# Nanobody substitutions at the surface of a DUF4065 domain-containing protein

The surface covered by the binder was a helical stretch, with neighbouring loops and helix residues, on a DUF4065 domain-containing protein from Alphaproteobacteria. The binder was a nanobody of 124 residues. All structures were modelled, and every effect on binding described here came from computation rather than experiment.

Target sequence: MVAAITPSTLADFLLVESRERGEVLTNLKLQKLLYYAQAWRLALANEPLVEEDFQAWVHGPVLPSQYHRFKDFQWRPLSVDLTRPDFAGTGIDAHLVEIVDVFGSETAVALELMTHREKPWLDARGDLPLDALSDAVIPKRSMAEYYRGL

Starting nanobody: QVQLQESGGGLVQAGGSLRLSCAASGRTSSIDSMGWFRQAPGKEREFVATVNVEYGVIVYADFVKGRFTLSRDNAKNMVYLQMNSLKPEDTAVYYCGAELVTEGTEFGFNYNYWGQGTQVTVSS

Predicted structure:
Amino acid sequence: MVAAITPSTLADFLLVESRERGEVLTNLKLQKLLYYAQAWRLALANEPLVEEDFQAWVHGPVLPSQYHRFKDFQWRPLSVDLTRPDFAGTGIDAHLVEIVDVFGSETAVALELMTHREKPWLDARGDLPLDALSDAVIPKRSMAEYYRGL
Amino acid sequence: QVQLQESGGGLVQAGGSLRLSCAASGRTSSIDSMGWFRQAPGKEREFVATVNVEYGVIVYADFVKGRFTLSRDNAKNMVYLQMNSLKPEDTAVYYCGAELVTEGTEFGFNYNYWGQGTQVTVSS
Repeated sequence: MVAAITPSTLADFLLVESRERGEVLTNLKLQKLLYYAQAWRLALANEPLVEEDFQAWVHGPVLPSQYHRFKDFQWRPLSVDLTRPDFAGTGIDAHLVEIVDVFGSETAVALELMTHREKPWLDARGDLPLDALSDAVIPKRSMAEYYRGL
Repeated sequence: QVQLQESGGGLVQAGGSLRLSCAASGRTSSIDSMGWFRQAPGKEREFVATVNVEYGVIVYADFVKGRFTLSRDNAKNMVYLQMNSLKPEDTAVYYCGAELVTEGTEFGFNYNYWGQGTQVTVSS
């Protein structure tokens, strides 16, 4: 894939796909699905889905634009009216369906804990305490390298 | 560096309507979100309705459902709260709040700029 998509269209797809499977995601779970969608696209296709970088927040990787978009829902399900984006001819639809298949069955807390044990988040945190606030960038290369070697 | 001014409060009978207005001034380009909170005597300030300025996402508290509508006029940096079907339980001081674009890394409400509040009293 040559062209990245917008963070909003990536989020919209994941929200609609999950809803059609009976789950209205929370912001926390959306962030984890966004992260794994990007990470595995980098690992498998050496291409980012979005150009915006994830940051290593306390509760795991976050895509700041989409966090802020939905932040006032806090911990509640994201009950918003959305239209499913169409990525026809790109293979992105199939990738995202697979991401929801693989990671969508896990709880938000389980996904958070998974990211806390993985090098991209850990390395971006460095020596910070687990509860320290941070906006440190998780480099795309760190994500590609780690998940490619799994 | 952001100032907020509310208007439109007052006394209304149950079942009635009021429209609150909030004008933002100062460094308004830095505002991430704006909205309405309320505080009844003896209670903590609670979320009513907010909007994300860039994406237009509006969030309502559960108790609002269908009775209040938040709208905005970005050209004038105005946010409105249309309150219909008012109940005595809605009696409170209503505050306009703003949260600036943050480098924030924690879930939660981070509203740091507040207006003076406008009293809404709903009589039975």

Numbering is sequential along each chain and follows no antibody scheme. Each mutant was made from and compared with the template, meaning the best design up to that point. All substitutions were in the binder.

## The helical face of the target

The first mutant carried glutamate in place of Tyr55, a CDR2 residue that lay against target Arg69. With this substitution, predicted binding was greatly reduced, and the starting design remained the template. No reliable complex emerged, suggesting that an opposite charge could not replace an aromatic ring beside the arginine.

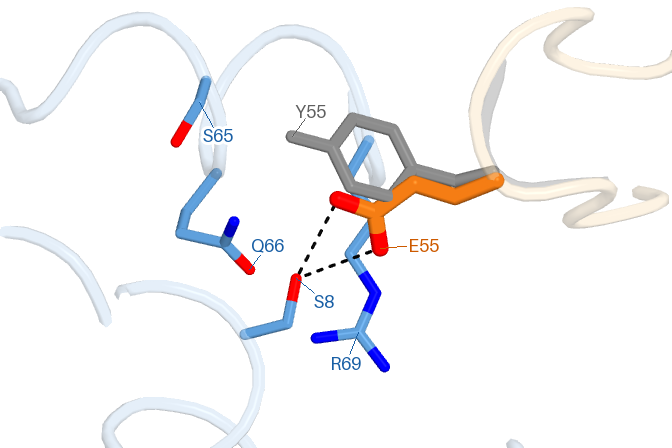
Glutamate in place of Tyr55 near target Ser65, Gln66 and Arg69, with the old side chain gray, the new one orange and target residues blue. Here and below, any dashes link polar atoms that lie close in one sampled model; the text goes by what most predictions agree on, which may be fewer bonds.

Histidine in place of Asp32 (CDR1) was combined with glycine in place of Phe109 (CDR3). The aspartate had formed a salt bridge with target Lys71, and the phenylalanine had covered target Asp72 and Gln74. The pair made the nanobody a far poorer predicted binder and was dropped. The model gave no dependable placement, and the cost could not be divided between the substitutions.

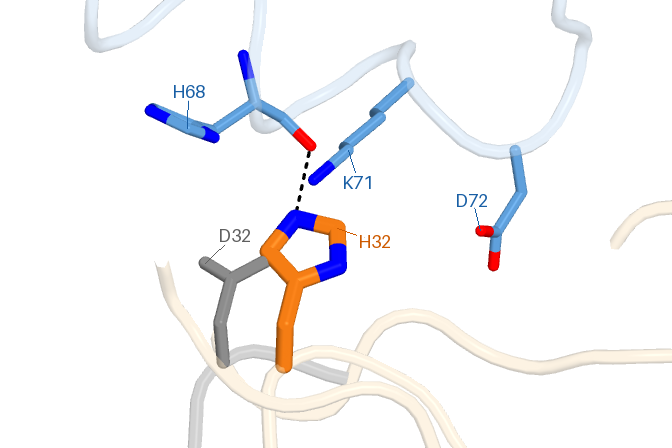
Histidine in place of Asp32, with target His68, Lys71 and Asp72.

## CDR3 and the target loops

Tryptophan was introduced in place of Phe107, which sat among target Asn27, Leu28, Tyr67 and Trp75. Modelled binding was much stronger than for the template, and this mutant took over that role. The indole kept those neighbours and also reached target Gln31, Trp57, His59 and Val62, while binder Gly108 gained a backbone hydrogen bond to target Tyr67. The larger ring probably filled this aromatic-rich pocket more completely.

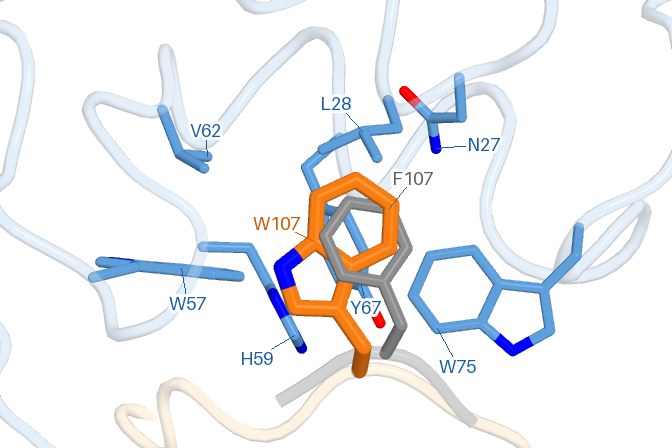
Tryptophan in place of Phe107, among target Asn27, Leu28, Trp57, His59, Val62, Tyr67 and Trp75.

Nearby, aspartate in place of Thr105 altered a residue that touched target Trp57, Ser134 and Asp135 and hydrogen-bonded to the Ser134 backbone. The prediction was for steady binding, so the template was kept. Aspartate preserved these contacts and added target Leu133, but its charge lay near Asp135, and binder Asp32 lost its salt bridge. Gains and losses may have cancelled.

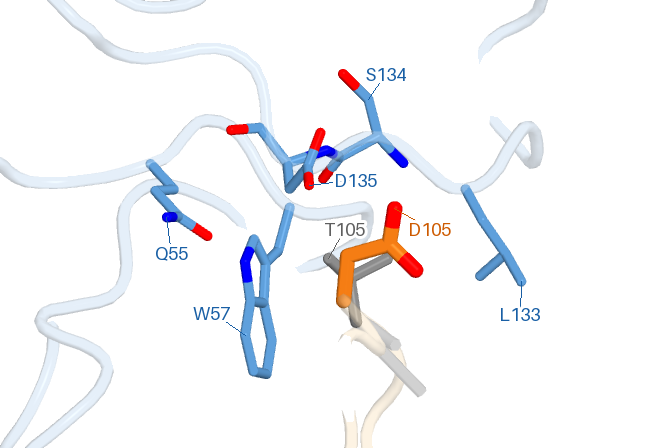
Aspartate in place of Thr105, with target Trp57, Leu133, Ser134 and Asp135.

## Opposite target Arg69, Asp72 and Gln74

Serine in place of Tyr55, the partner of target Arg69, was paired with glycine in place of Tyr111, a CDR3 residue that rested on and hydrogen-bonded to target Asp72. Binding was presumably much reduced, and neither substitution was retained. With both rings gone, the model could not settle on a binding mode.

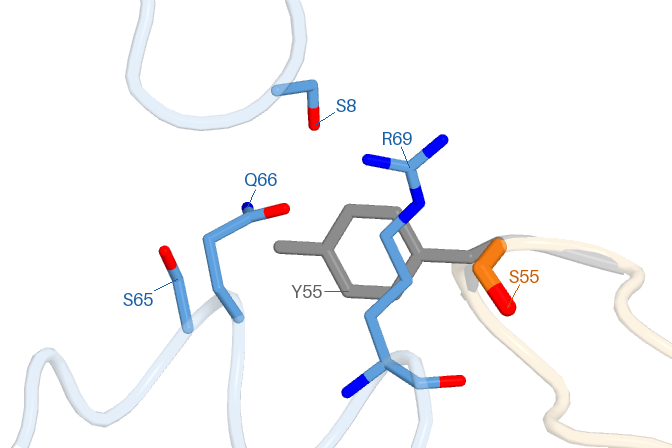
Serine in place of Tyr55, laid onto the earlier design's pose beside target Ser65, Gln66 and Arg69.

Aspartate in place of Phe109 changed the side chain lying over target Asp72 and Gln74. Relative to the template, this gave a poorer predicted binder, which was set aside. The aspartate touched and hydrogen-bonded to Gln74 but brought a negative charge close to Asp72. Loss of the ring's packing, perhaps compounded by repulsion, was the likely cause.

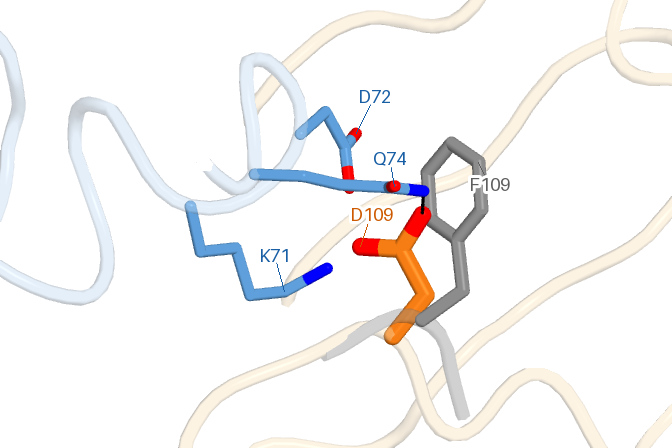
Aspartate in place of Phe109, with target Lys71, Asp72 and Gln74.

Another mutant had threonine in place of Tyr55, facing target Arg69. Computed binding was far weaker than for the template, which stayed. No trustworthy complex was obtained; a short, branched side chain presumably offered the arginine too little surface.

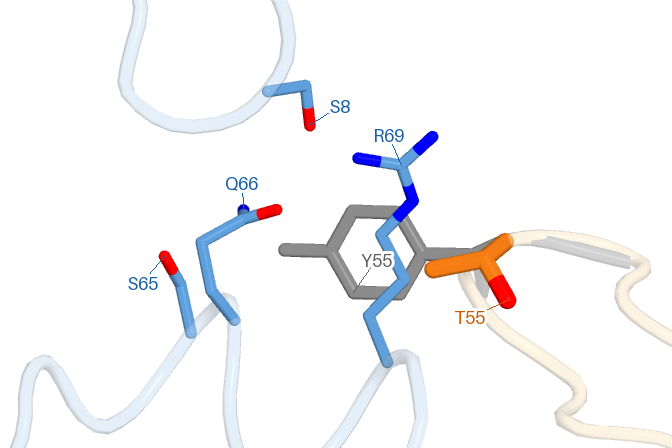
Threonine in place of Tyr55, laid onto the earlier design's pose beside target Ser65, Gln66 and Arg69.

Glycine in place of Tyr55 left no side chain opposite target Arg69. The calculation showed looser binding, and the mutant was discarded. Glycine only grazed Arg69, although binder Asn52 now lay against it and binder Asp32 hydrogen-bonded to target His68. In CDR3, Glu106 gained contact with target Trp57 but lost its hydrogen bond to Tyr67, and Thr105 left target Trp57 and Asp135. These adjustments apparently did not make up for the ring.

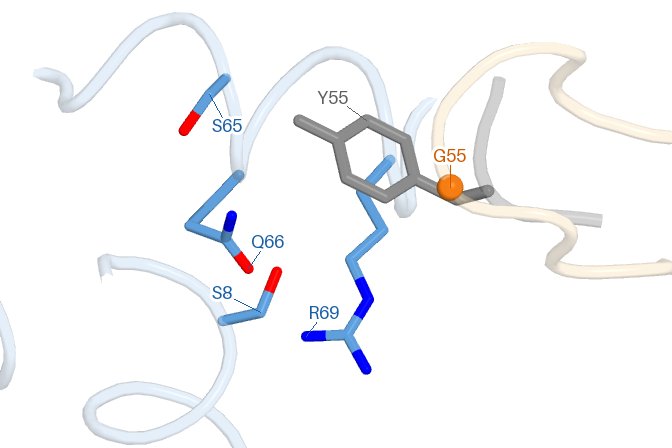
Glycine in place of Tyr55, with target Ser65, Gln66 and Arg69.

Serine in place of Tyr55, against target Arg69, was then examined alone. Predicted binding was sharply reduced, leaving the template unchanged. Serine still touched Arg69, so contact alone seemed insufficient. Since this substitution was so costly by itself, the earlier double mutant said little about Tyr111.

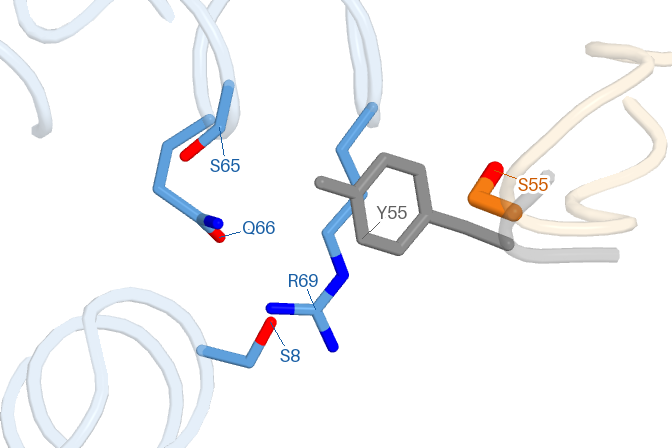
Serine in place of Tyr55, with target Ser65, Gln66 and Arg69.

Threonine in place of Phe109 again changed the residue covering target Asp72 and Gln74. It made the nanobody a much poorer predicted binder and was rejected. No convincing pose was found. That a neutral residue also fared badly pointed to the missing ring, though the contacts did not explain why aspartate had cost less.

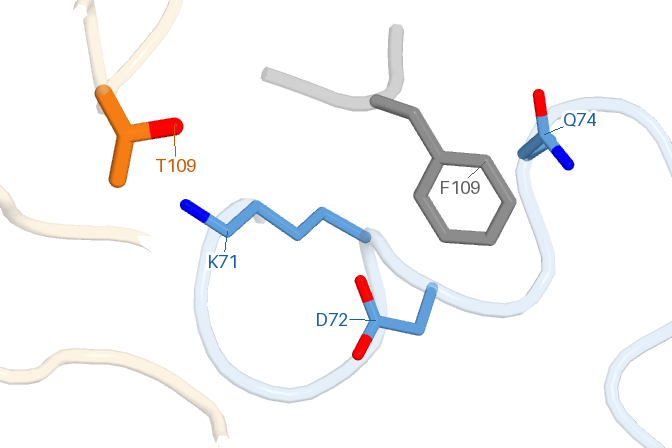
Threonine in place of Phe109, laid onto the earlier design's pose beside target Lys71, Asp72 and Gln74.

Glutamine in place of Tyr55 presented an amide to target Arg69. Modelled binding was far weaker than for the template, which was retained. Yet glutamine lay against Arg69 and hydrogen-bonded to it and to the backbone of target Ser65, and binder Val57 also reached Arg69. The contacts did not account for the loss; possibly exposed hydrogen bonds were worth less than a flat ring against the arginine.

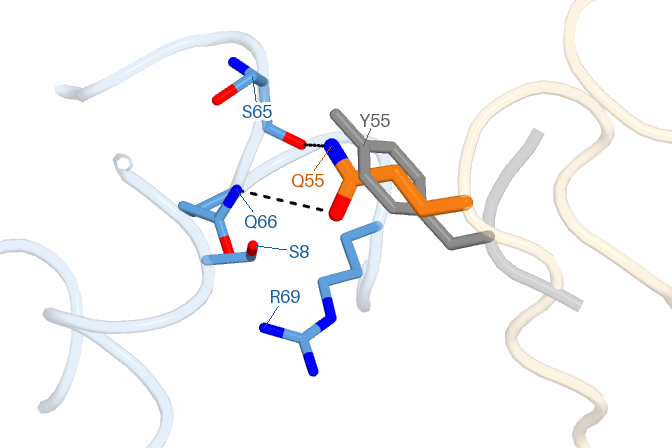
Glutamine in place of Tyr55, with target Ser65, Gln66 and Arg69.

## Target Lys71 and its surroundings

One mutant combined two CDR3 substitutions, aspartate in place of Glu99 and histidine in place of Gly104. The glutamate had formed a salt bridge with target Lys71 while lying near the like-charged target Asp72; the glycine had made no lasting contact. Tighter binding was predicted, and the mutant became the template. Asp99 kept the salt bridge without approaching Asp72, His104 touched target Leu133, and binder Asp32 engaged target His68, while binder Thr105 left target Asp135. Reduced repulsion, added packing or both may have helped, as neither substitution was tested alone.

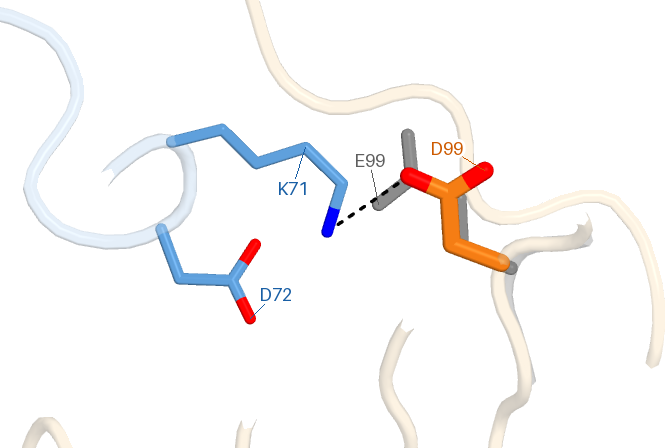
Aspartate in place of Glu99, with target Lys71 and Asp72.

Glycine in place of Tyr55, the neighbour of target Arg69, was repeated on this template. Binding was again presumably reduced, and tyrosine stayed. Glycine scarcely met Arg69, and binder Asn52 and Val57 closed on it instead, perhaps explaining why glycine cost less than the polar replacements. Binder Ser33, Asp62 and Thr105 lost their respective links to target Asp72, Arg76 and Trp57.

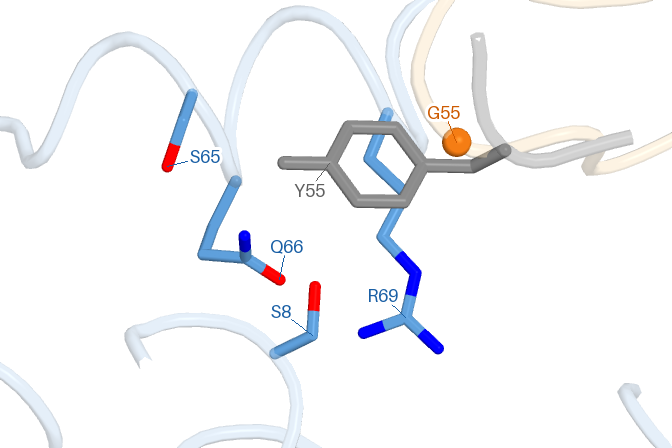
Glycine in place of Tyr55, with target Ser65, Gln66 and Arg69.

Proline in place of Ser33 (CDR1) accompanied glutamate in place of Tyr55. The serine had hydrogen-bonded to target Lys71 and Asp72, and the tyrosine had covered target Arg69. The result was a far poorer predicted binder, which was not pursued. Its position on the target was uncertain. Proline lacks the serine hydroxyl, but glutamate alone had been very costly earlier, so proline's share was unknown.

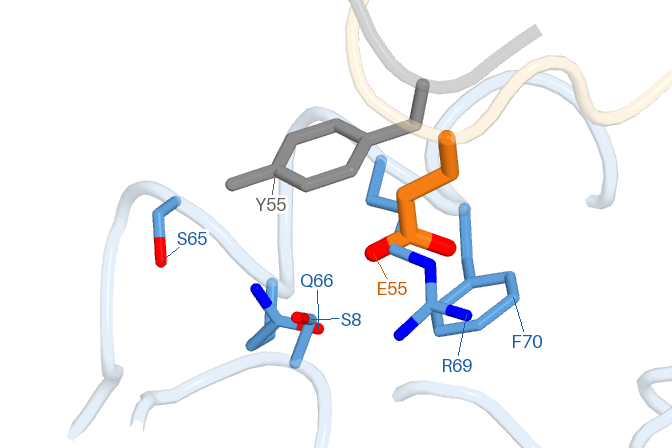
Glutamate in place of Tyr55, laid onto the earlier design's pose beside target Ser65, Gln66, Arg69 and Phe70.

Methionine in place of Tyr111 altered the residue that rested on and hydrogen-bonded to target Asp72. Computed binding was weaker than for the template, so tyrosine was kept. Methionine made no persistent contact, and binder Asp62 lost its salt bridge with target Arg76. The ring and its hydroxyl probably suited the carboxylate better than a flexible, nonpolar chain.

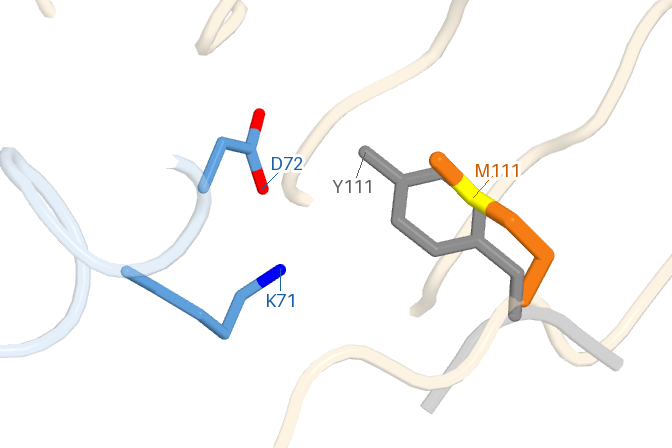
Methionine in place of Tyr111, with target Lys71 and Asp72.

## CDR3 along the target helix

Aspartate was placed in CDR3 in place of Gly108, whose backbone hydrogen-bonded to target Tyr67. The model indicated tighter binding, and this became the template. The aspartate itself hardly met Tyr67, but binder His104 now lay against and hydrogen-bonded to it, and binder Asn52 reached target Arg69. The Asp62 salt bridge, the Thr105 contact with target Trp57 and the Glu106 hydrogen bond to Tyr67 were absent. The benefit was probably indirect, through a reshaped loop.

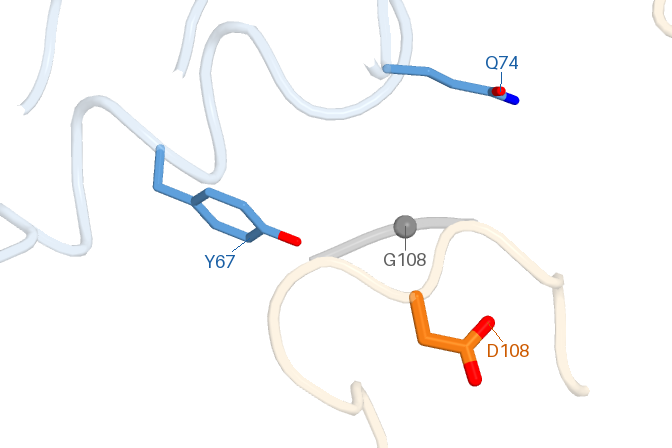
Aspartate in place of Gly108, with target Tyr67 and Gln74.

Lysine in place of Asp99 reversed the charge that paired with target Lys71. Predicted binding was greatly reduced, and aspartate was retained. Lys99 found no stable partner, and binder Asp32 and Ser33 lost their respective links to target His68 and Lys71. New contacts from binder Phe47 and Tyr55, to target Arg76 and Ser65, did not compensate. Losing the salt bridge and setting lysine against lysine probably disturbed this polar network.

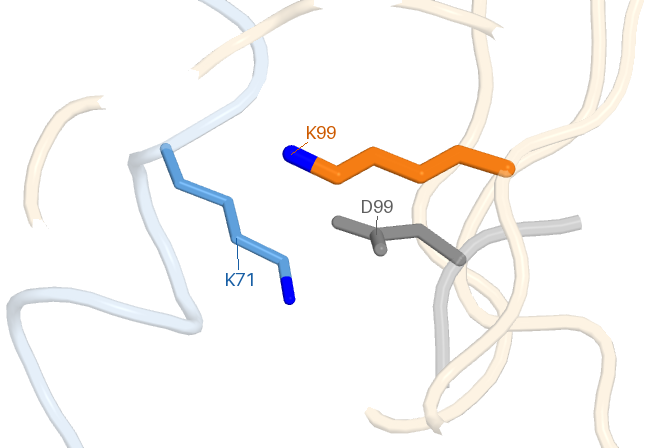
Lysine in place of Asp99, with target Lys71.

Threonine in place of Ser33 was combined with aspartate in place of Glu106. The serine had hydrogen-bonded to target Lys71 and Asp72; the glutamate had touched target Trp57 and Leu133 and hydrogen-bonded to the backbones of Val58 and Ser134. The mutant was an equivalent predicted binder, so the template stood. Thr33 kept the Lys71 bond and rested on Asp72, the shorter Asp106 touched Val58 and Leu133 without the backbone bonds, and binder Tyr55 hydrogen-bonded to target Gln66. The pair was tolerated, though opposing effects could not be excluded.

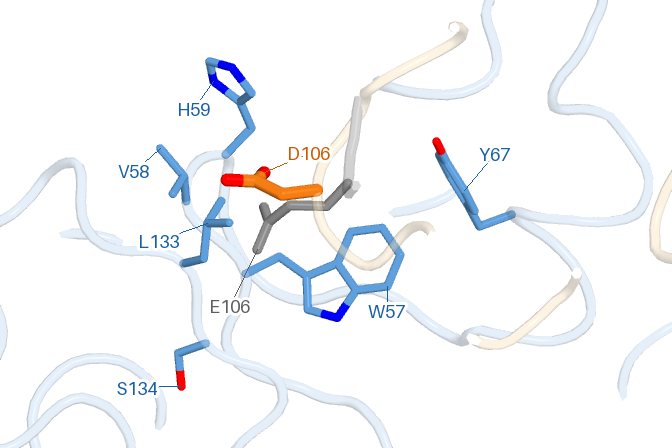
Aspartate in place of Glu106, with target Trp57, Val58, His59, Tyr67, Leu133 and Ser134.

## Requirements of the interface

The best design carried Asp99, His104, Trp107 and Asp108. Its modelled interface was confident, and it was predicted to bind far better than the starting nanobody.

Final sequence: QVQLQESGGGLVQAGGSLRLSCAASGRTSSIDSMGWFRQAPGKEREFVATVNVEYGVIVYADFVKGRFTLSRDNAKNMVYLQMNSLKPEDTAVYYCGADLVTEHTEWDFNYNYWGQGTQVTVSS

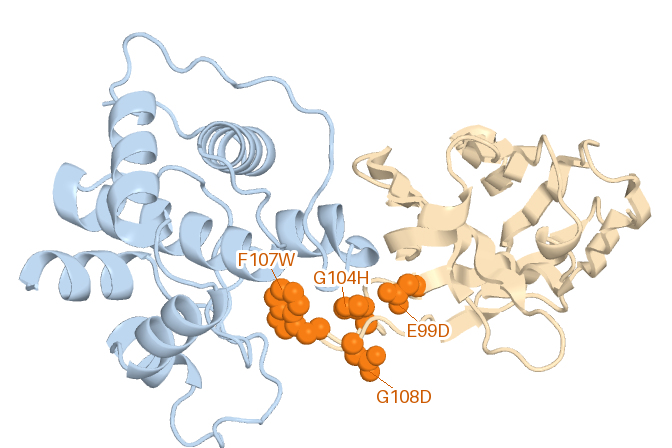
The whole final complex, with the target pale blue, the binder pale orange and side chains that differ from the start as orange spheres.

The predictions favored aromatic side chains at the main anchors: tryptophan at binder position 107 in the pocket lined by target Leu28, Trp57, Tyr67 and Trp75, tyrosine at 55 against target Arg69, phenylalanine at 109 beside target Gln74, and tyrosine at 111 on target Asp72. They also favored an acid at 99 facing target Lys71, which binder Asp32 and Ser33 engaged as well. Aspartate at 99 and histidine at 104 were supported only as a pair, while aspartate at 108 seemed to act through the loop. Position 105 tolerated aspartate, and positions 33 and 106 accepted a pair of conservative substitutions. The predictions argued against small or polar replacements at 55 and 109, even those forming new hydrogen bonds, against methionine at 111, and against a positive charge facing Lys71.